# Reading a minibinder's interface with a Bacillaceae RNA polymerase

Target sequence: MYYQINGLKDIHKLLTNERKIGGVIEVNTLRLQTGEVYENAIITHIDLLGSSIYAFGFVTEDLQNIIVNINELSLLQEPKHKKVCEVNNQAYKTTKTKAKIKYLKRLVDLNKDSMNPIFLEELKMIIEDIGFSTIKNEINTSIIDLENRTYSIA

Starting binder sequence: MTYEEAREKIKKLLEVEDGEYDKKAMKEVVRDYFGIDVSDKELDTFIAIAKGPDNGPADTFLSLVDKYR

Structure prediction before any mutation:
């Protein structure tokens, strides 16, 4: 499921609902008032002071975490809600995919003899985010096939 | 018990860095708030998901139990 981004409020809403919605926010170009330009930046957080946006956080292609006062932000070009497997920021994609695989392996280990519906829903979200082909290469395909059959029927 | 009471109790119970979670206490909160019993195995899954990348682990935990029942 992809969500439209028409403003900073949409970004904030997506970030606060990341658990339910999944995915990430990538912008083609992020420019600061001081002239710095960042390609394929991943938006990580927006800080509020009351109801007003105060600060803006993002990750660069070199995985630098940058936080700026909102007044330092000049423009965001083509902000899009993306699945991890679709981001252009390769360093971020690789790092996030590895983290999600580690998390998935822990969940599979905890549920290897159970068809817990909460686990199945979490598995569905991970598959949608990082791609089935990625997961197929990392865990037992027998377990994936059984869970995919249950997932497809449900 | 109110949601806020359950949330505060679960929040404290999830703040374990070393050692084991107090699953007995977690089961008591679940029984007191939802009126159901959950197994240690079910709790392990709820904890692992709640402690994943997320804002508000206690809210996530309670949401998972509610959805599960």
């Amino acid at each position: 499921m992809y969500y439209q981004i028409n403003g900073l409020k949409d970004i904030h809403k997506l970030l606060t609902n990341e658990r339910k919605i999944g995915g990430v926010i990538e912008v083609n170009t992020l420019r600061l008032q001081t002239g710095e330009v960042y390609e394929n930046a991943i938006i990580t957080h927006i800080d509020l002071l009351g109801s007003s946006i105060y600060a803006f956080g993002f990750v660069t292609e070199d995985l630098q975490n940058i936080i700026v006062n909102i007044n330092e932000l000049s423009l965001l070009q083509e902000p899009k809600h993306k699945k991890v497997c679709e981001v252009n920021n390769q360093a971020y994609k690789t790092t996030k995919t590895k983290a999600k695989i580690k998390y998935l392996k822990r969940l599979v280990d905890l549920n290897k003899d159970s068809m817990n519906p909460i686990f199945l829903e979490e598995l569905k979200m991970i598959i949608e985010d990082i791609g089935f082909s990625t997961i197929k290469n990392e865990i037992n395909t027998s377990i994936i096939d059984l869970e995919n059959r249950t997932y497809s029927i449900a | 018990m109110t949601y806020e009471e359950a949330r505060e109790k679960i929040k404290k119970l999830l703040e374990v860095e070393d050692g084991e979670y107090d699953k007995k206490a977690m089961k008591e909160v679940v029984r007191d708030y939802f009126g159901i019993d959950v197994s240690d195995k079910e709790l392990d899954t709820f904890i692992a998901i709640a402690k994943g990348p997320d804002n508000g682990p206690a809210d996530t935990f309670l949401s998972l139990v509610d959805k599960y029942r």

The target was a DNA-directed RNA polymerase from Bacillaceae, or possibly one domain of it, and the binder was a 69-residue minibinder. Every structure and binding outcome described here was predicted by computer rather than measured.

The site on the target was mostly helical. Leu107, Leu110, Ile118 and Phe119 offered hydrophobic surface, with a polar stretch from Asn111 to Asn116 connecting their helices. Tyr103 and charged residues such as Arg19 and Glu122 also lined the site.

On helix 3 of the starting binder, Lys41 formed a salt bridge with target Asp113, Thr45 hydrogen-bonded to target Asn111, Phe46 rested on target Ile118, and Ile49 met target Leu107 and Glu122. On helix 4, Lys67 touched target Ile118 and formed a salt bridge with target Glu121, while Tyr68 covered target Pro117 and Ile118.

Each design was built from, and compared with, the best so far, called the template.

## The contact faces of helices 3 and 4

With binder threonine 45 changed to leucine, predicted association was on par with the template. The hydrogen bond to target Asn111 gave way to packing against target Asn111, Asn116, Ile118 and Phe119, while binder Lys67 lost touch with Ile118. Gains and losses may have cancelled, and the mutation was not kept.

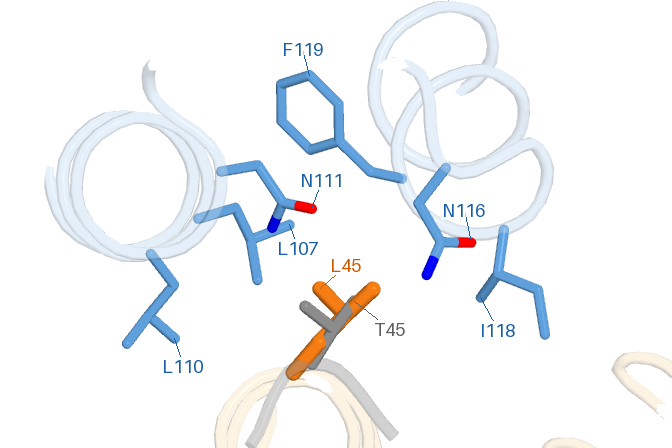
Threonine 45 to leucine near target Asn111, Asn116, Ile118 and Phe119, with the old side chain gray, the new one orange and target residues blue. The close-ups each come from a single predicted structure, whose polar contacts are dashed; the text counts only contacts that most of the models share.

The design combining lysine 41 to tyrosine, threonine 45 to leucine and isoleucine 49 to tryptophan was predicted to bind far less strongly. These helix 3 residues could not be placed reliably. Losing the charge that paired with target Asp113, or crowding target Leu107 with a large ring, might have been responsible. The template stood.

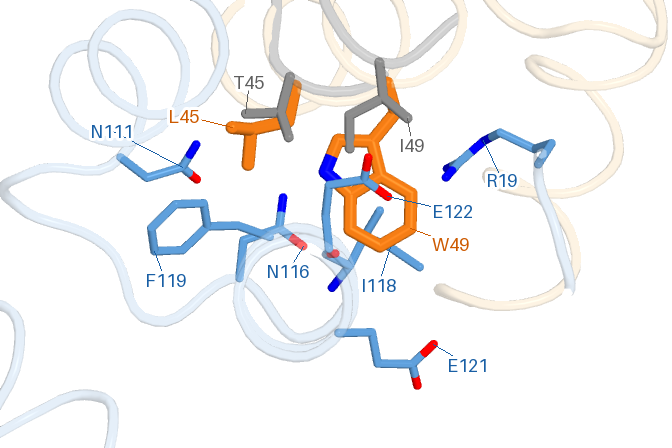
Isoleucine 49 to tryptophan and threonine 45 to leucine, overlaid on the template's pose near target Arg19, Asn111, Ile118 and Glu122.

Isoleucine 49 to methionine, aspartate 54 to threonine and tyrosine 68 to tryptophan together gave a prediction equivalent to the template's. Met49 retained the contacts with target Leu107 and Glu122 and reached target Arg19, which the binder's loop residue Thr54 now grazed. Trp68 stayed on target Ile118 and exchanged target Pro117 for Asn116. Binder Asp44 gained contact with target Leu110, but binder Lys67 lost its salt bridge. None of the mutations was carried forward.

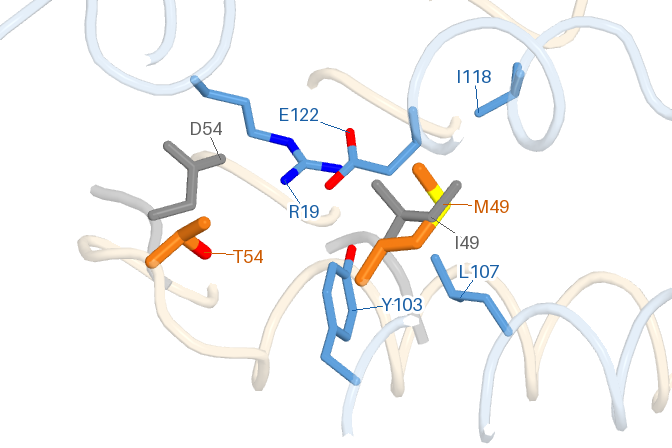
Isoleucine 49 to methionine and aspartate 54 to threonine, with target Arg19, Leu107 and Glu122.

Lysine 67 to tyrosine, on helix 4, was predicted to reduce affinity. Lysine had offered a flexible hydrocarbon stem to target Ile118 and a positive tip to target Glu121. A rigid, neutral ring may have been a poor substitute, although its position was uncertain. Lysine stayed.

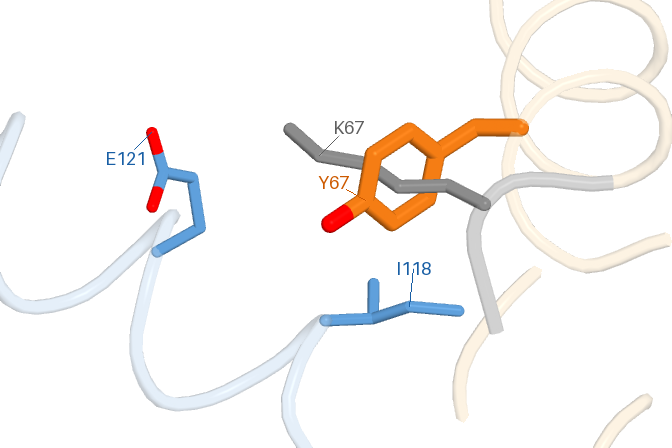
Lysine 67 to tyrosine, beside target Ile118 and Glu121.

For the binder carrying leucine 64 to isoleucine, also on helix 4, computed association was favored over the template. Leucine had only brushed target Arg19 and Ile118, whereas isoleucine settled against Ile118. Branching closer to the backbone probably gave a better fit for the same volume. This design became the template.

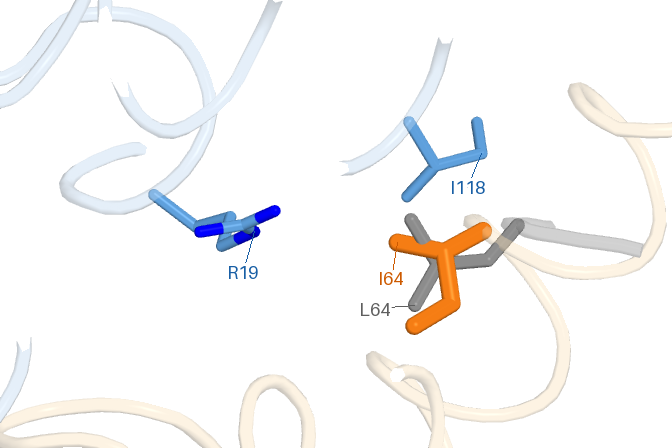
Leucine 64 to isoleucine, with target Arg19 and Ile118.

## Along helix 3 and into the adjoining loop

The lysine 41 to asparagine design was expected to bind less strongly. In this template, Lys41 only skimmed target Leu110 and Asp113, while Asn41 made a hydrogen bond to the Leu110 backbone. The contacts did not explain the decline, and the mutation was dropped.

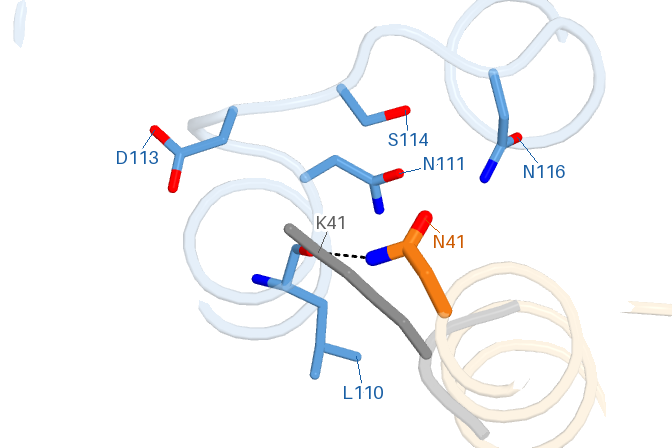
Lysine 41 to asparagine, near target Leu110, Asn111 and Asp113.

Set against the template, glutamate 20 to proline, alanine 48 to phenylalanine and glycine 52 to aspartate gave a far worse prediction. No dependable pose emerged. Binder Glu20 had occupied a loop without steady target contact. On helix 3, Ala48 had lightly touched target Tyr103, Arg106, Leu107 and Leu110, and Gly52 had grazed Tyr103. Phenylalanine may have been too bulky there, but the effects could not be separated, and the design was set aside.

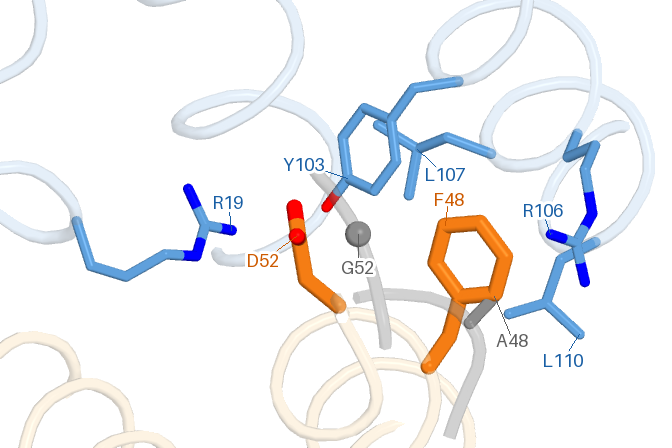
Alanine 48 to phenylalanine and glycine 52 to aspartate, with target Tyr103, Arg106, Leu107 and Leu110.

Alanine 48 to leucine, aspartate 54 to leucine and lysine 67 to arginine were together predicted to reduce affinity sharply. The new contacts were again uncertain. In the template, binder Asp54 sat near the like charge of target Glu18 but formed a salt bridge with target Lys96. Bulk at binder position 48 was once more a plausible cause, though either of the other mutations could have contributed. The template was unchanged.

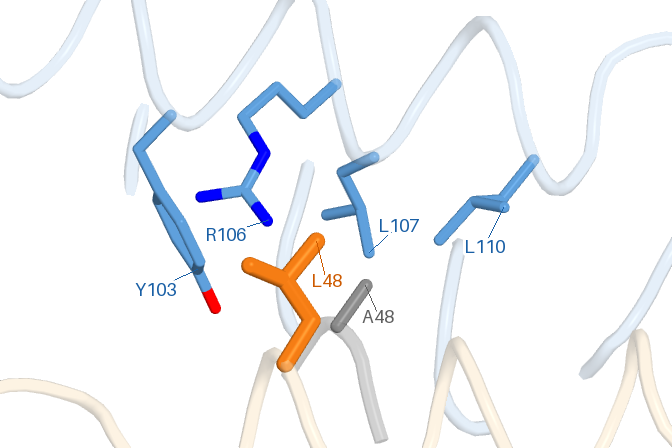
Alanine 48 to leucine, among target Tyr103, Arg106, Leu107 and Leu110.

With phenylalanine 46 changed to methionine, modelled association was disfavored. Both side chains lay against target Ile118. Binder Glu42 and Thr45 also gained contact with it, and Thr45 hydrogen-bonded to target Asn116, but binder Asp54 lost its salt bridge. The rigid ring may have seated helix 3 better than flexible methionine did, and Phe46 was retained.

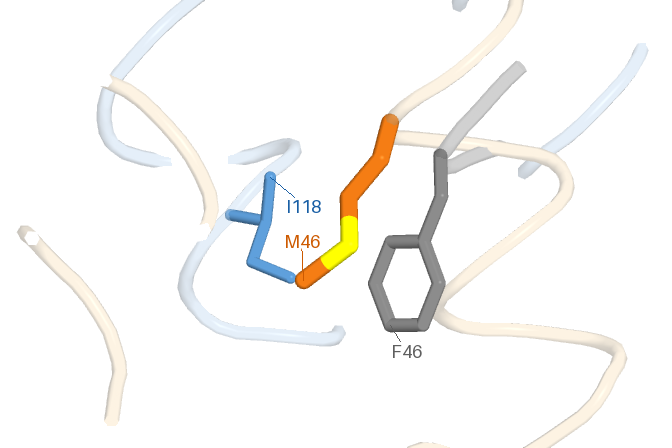
Phenylalanine 46 to methionine, beside target Ile118.

Threonine 45 to leucine, now in the Ile64 template, was predicted to bind about as strongly. It again traded the hydrogen bond to target Asn111 for packing, here against target Asn116, Ile118 and Phe119. The exchange appeared to be an even one, and it was not adopted.

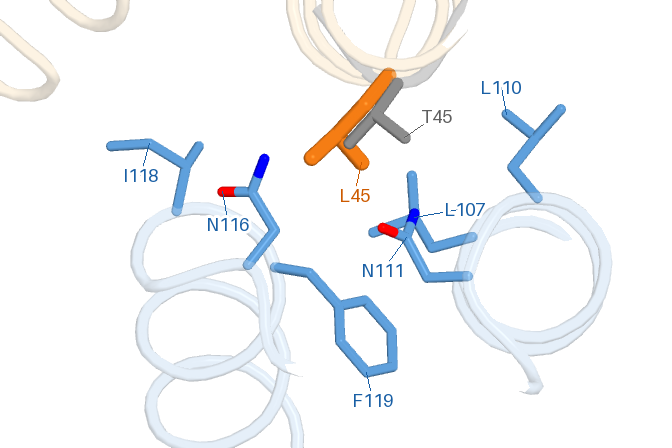
Threonine 45 to leucine, with target Asn111, Asn116, Ile118 and Phe119.

Glutamate 42 to serine, threonine 45 to leucine and proline 53 to aspartate together gave a better prediction than the template. Ser42 hydrogen-bonded to target Asn116, which glutamate had scarcely touched, and Leu45 nestled against target Leu107, Asn116 and Phe119. In the binder's loop, Pro53 had leaned on target Tyr103, whereas Asp53 lay against the oppositely charged target Arg19.

Elsewhere, binder Asn55 gained a hydrogen bond to the backbone of target Leu15, binder Tyr68 reached target Asn116, and binder Asp54 left target Glu18 and Lys96. Since Leu45 alone had been neutral, the gain seemed to need at least one of its companions. All three entered the template.

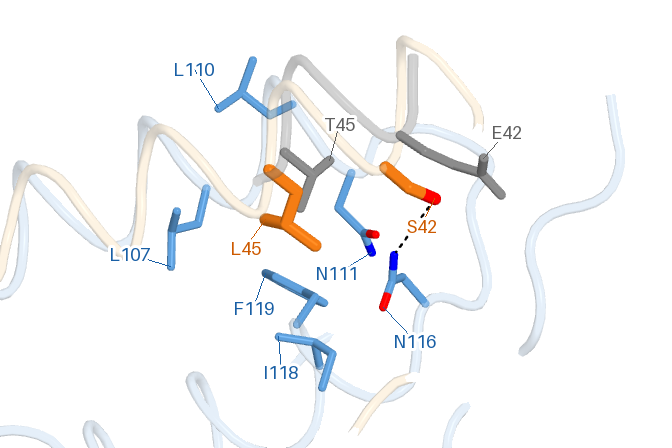
Threonine 45 to leucine and glutamate 42 to serine, with target Leu107, Asn116 and Phe119.

Glycine 52 to aspartate was predicted to enhance affinity over this new template. Glycine had no steady contact here, while aspartate rested against target Tyr103. Replacing flexible glycine may also have steadied helix 3. The result suggested that Asp52 had not been the problem in the earlier triple mutant, although the template had since changed. It was carried forward.

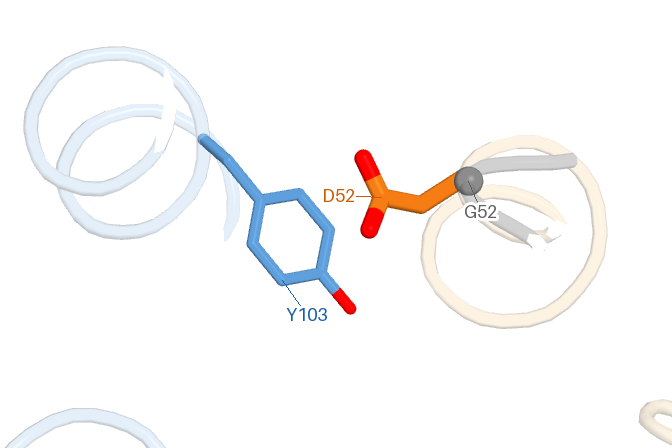
Glycine 52 to aspartate, beside target Tyr103.

## Facing target Arg19 and the stretch from Leu107 to Ile118

For the binder carrying isoleucine 49 to glutamate, aspartate 53 to asparagine and threonine 60 to isoleucine, predicted association was strongly disfavored. Ile49 had touched target Leu107, while Asp53 and helix 4's Thr60 had both met target Arg19. Placing a charge against leucine, or making the arginine's surroundings less polar, could have been costly. Without a reliable pose these remained guesses, and the template stood.

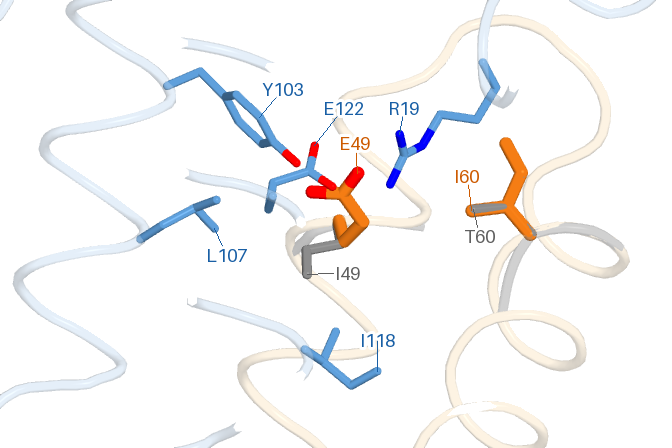
Isoleucine 49 to glutamate and threonine 60 to isoleucine, overlaid on the template's pose near target Arg19, Leu107 and Glu122.

Lysine 41 to asparagine, tried in this template, was expected to bind about as strongly. Lysine had contacted target Asn111 and hydrogen-bonded to the backbone of target Lys112, whereas asparagine only grazed target Leu110 and Lys112. The contacts did not explain why a previously harmful mutation was now tolerated. Lysine remained.

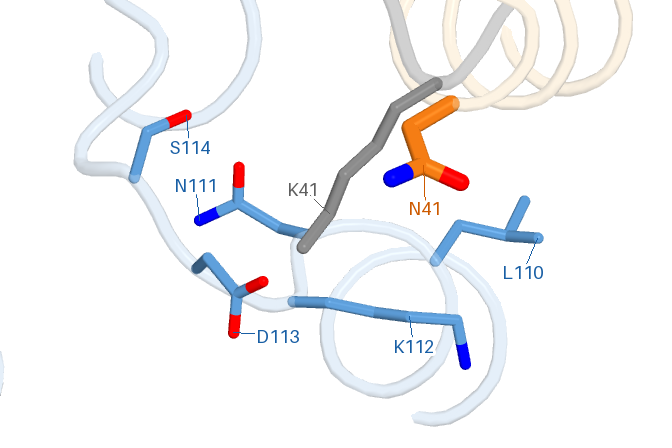
Lysine 41 to asparagine, near target Leu110, Asn111 and Lys112.

Isoleucine 64 to aspartate gave a worse prediction than the template. Isoleucine by now touched target Arg19 and Ile118 only lightly, and aspartate pressed against Ile118, probably a poor setting for a charge. Binder Asp52 gained a salt bridge with target Arg19 but approached the like charge of target Glu122. Binder Ser42 lost its hydrogen bond, and binder Thr60 left Arg19. Ile64 was kept.

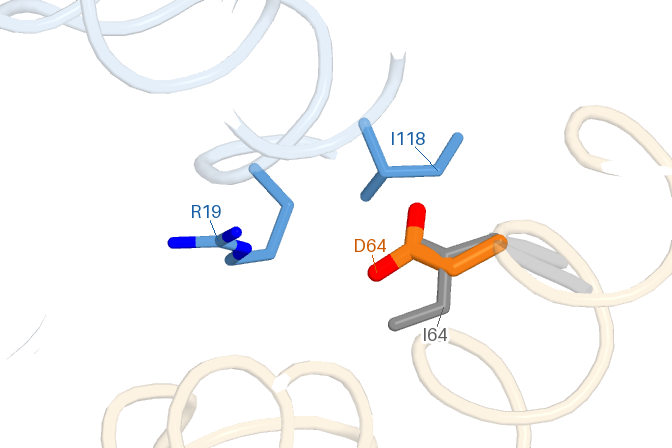
Isoleucine 64 to aspartate, with target Arg19 and Ile118.

Lysine 67 to leucine was predicted to reduce affinity greatly. Lysine had rested on target Ile118, and leucine could not be positioned with confidence. This template lacked the salt bridge to target Glu121, so losing it could not be the explanation. Taken with the tyrosine result, this hinted that lysine's reach, flexibility or charge mattered. The mutation was discarded.

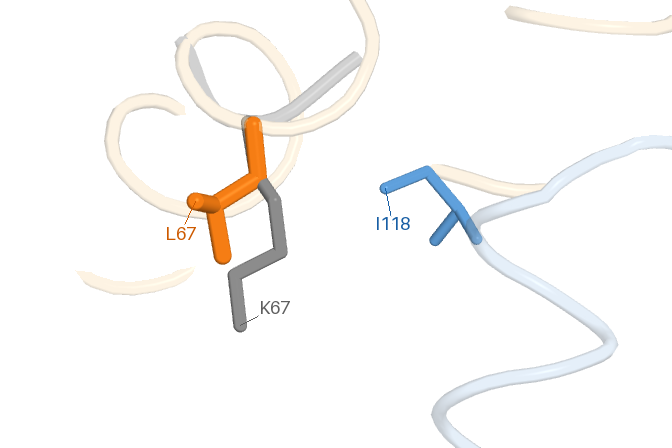
Lysine 67 to leucine, overlaid on the template's pose beside target Ile118.

With tyrosine 68 changed to leucine, computed association was heavily disfavored. The ring had spanned target Asn116, Pro117 and Ile118, but leucine reached only Ile118. Binder Leu45 and Ile64 gained contact with that residue, while binder Lys41 lost its hold on target Asn111 and Lys112, and binder Ser42 lost its hydrogen bond. A broad aromatic face seemed important, consistent with tryptophan having been tolerated in an earlier combination. Tyr68 stayed.

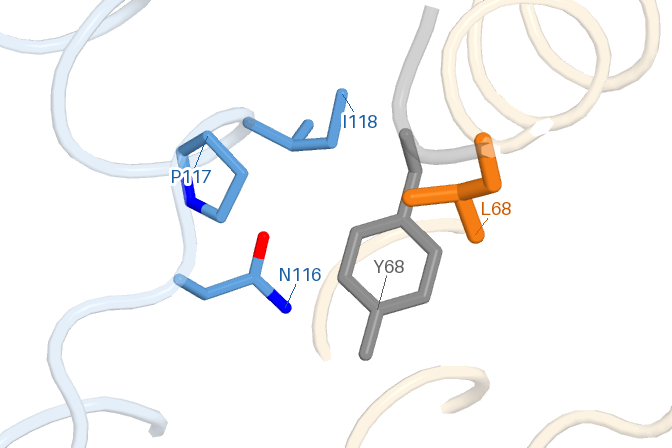
Tyrosine 68 to leucine, with target Asn116, Pro117 and Ile118.

## The whole interface

The best design carried glutamate 42 to serine, threonine 45 to leucine, glycine 52 to aspartate, proline 53 to aspartate and leucine 64 to isoleucine. Its predicted binding was far better than the starting binder's, and its interface was modelled with confidence.

Final binder sequence: MTYEEAREKIKKLLEVEDGEYDKKAMKEVVRDYFGIDVSDKSLDLFIAIAKDDDNGPADTFLSIVDKYR

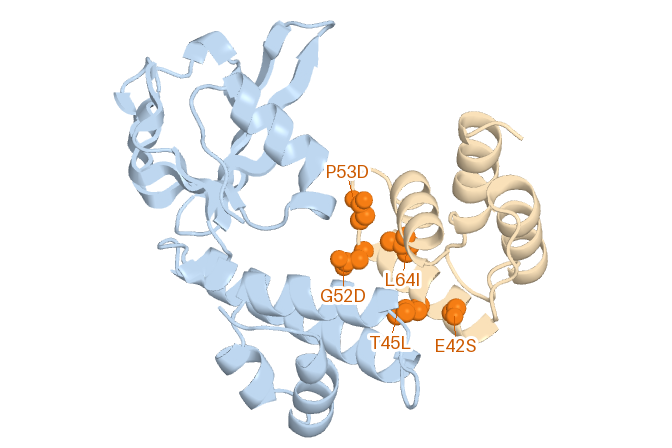
The final complex, with the target pale blue, the binder pale orange and the side chains that differ from the start shown as orange spheres.

The predictions favored a hydrophobic center, with binder Leu45 and Ile49 against target Leu107, and binder Phe46, Ile64, the stem of Lys67 and an aromatic residue at 68 around target Ile118. Short polar side chains completed the interface: binder Ser42 at target Asn116, Asp52 at target Tyr103, and Asp53 and Thr60 at target Arg19. Only Ile64 and Asp52 improved the prediction as single mutations, while Ser42, Leu45 and Asp53 were favored as a set. Lysine was the safer choice at binder position 41, facing the target's loop.

On the binder, the predictions argued against methionine at 46, aspartate at 64, tyrosine or leucine at 67, and leucine at 68. Bulky residues at 48 and tryptophan or glutamate at 49 also looked worth avoiding, though that evidence came only from designs with several mutations.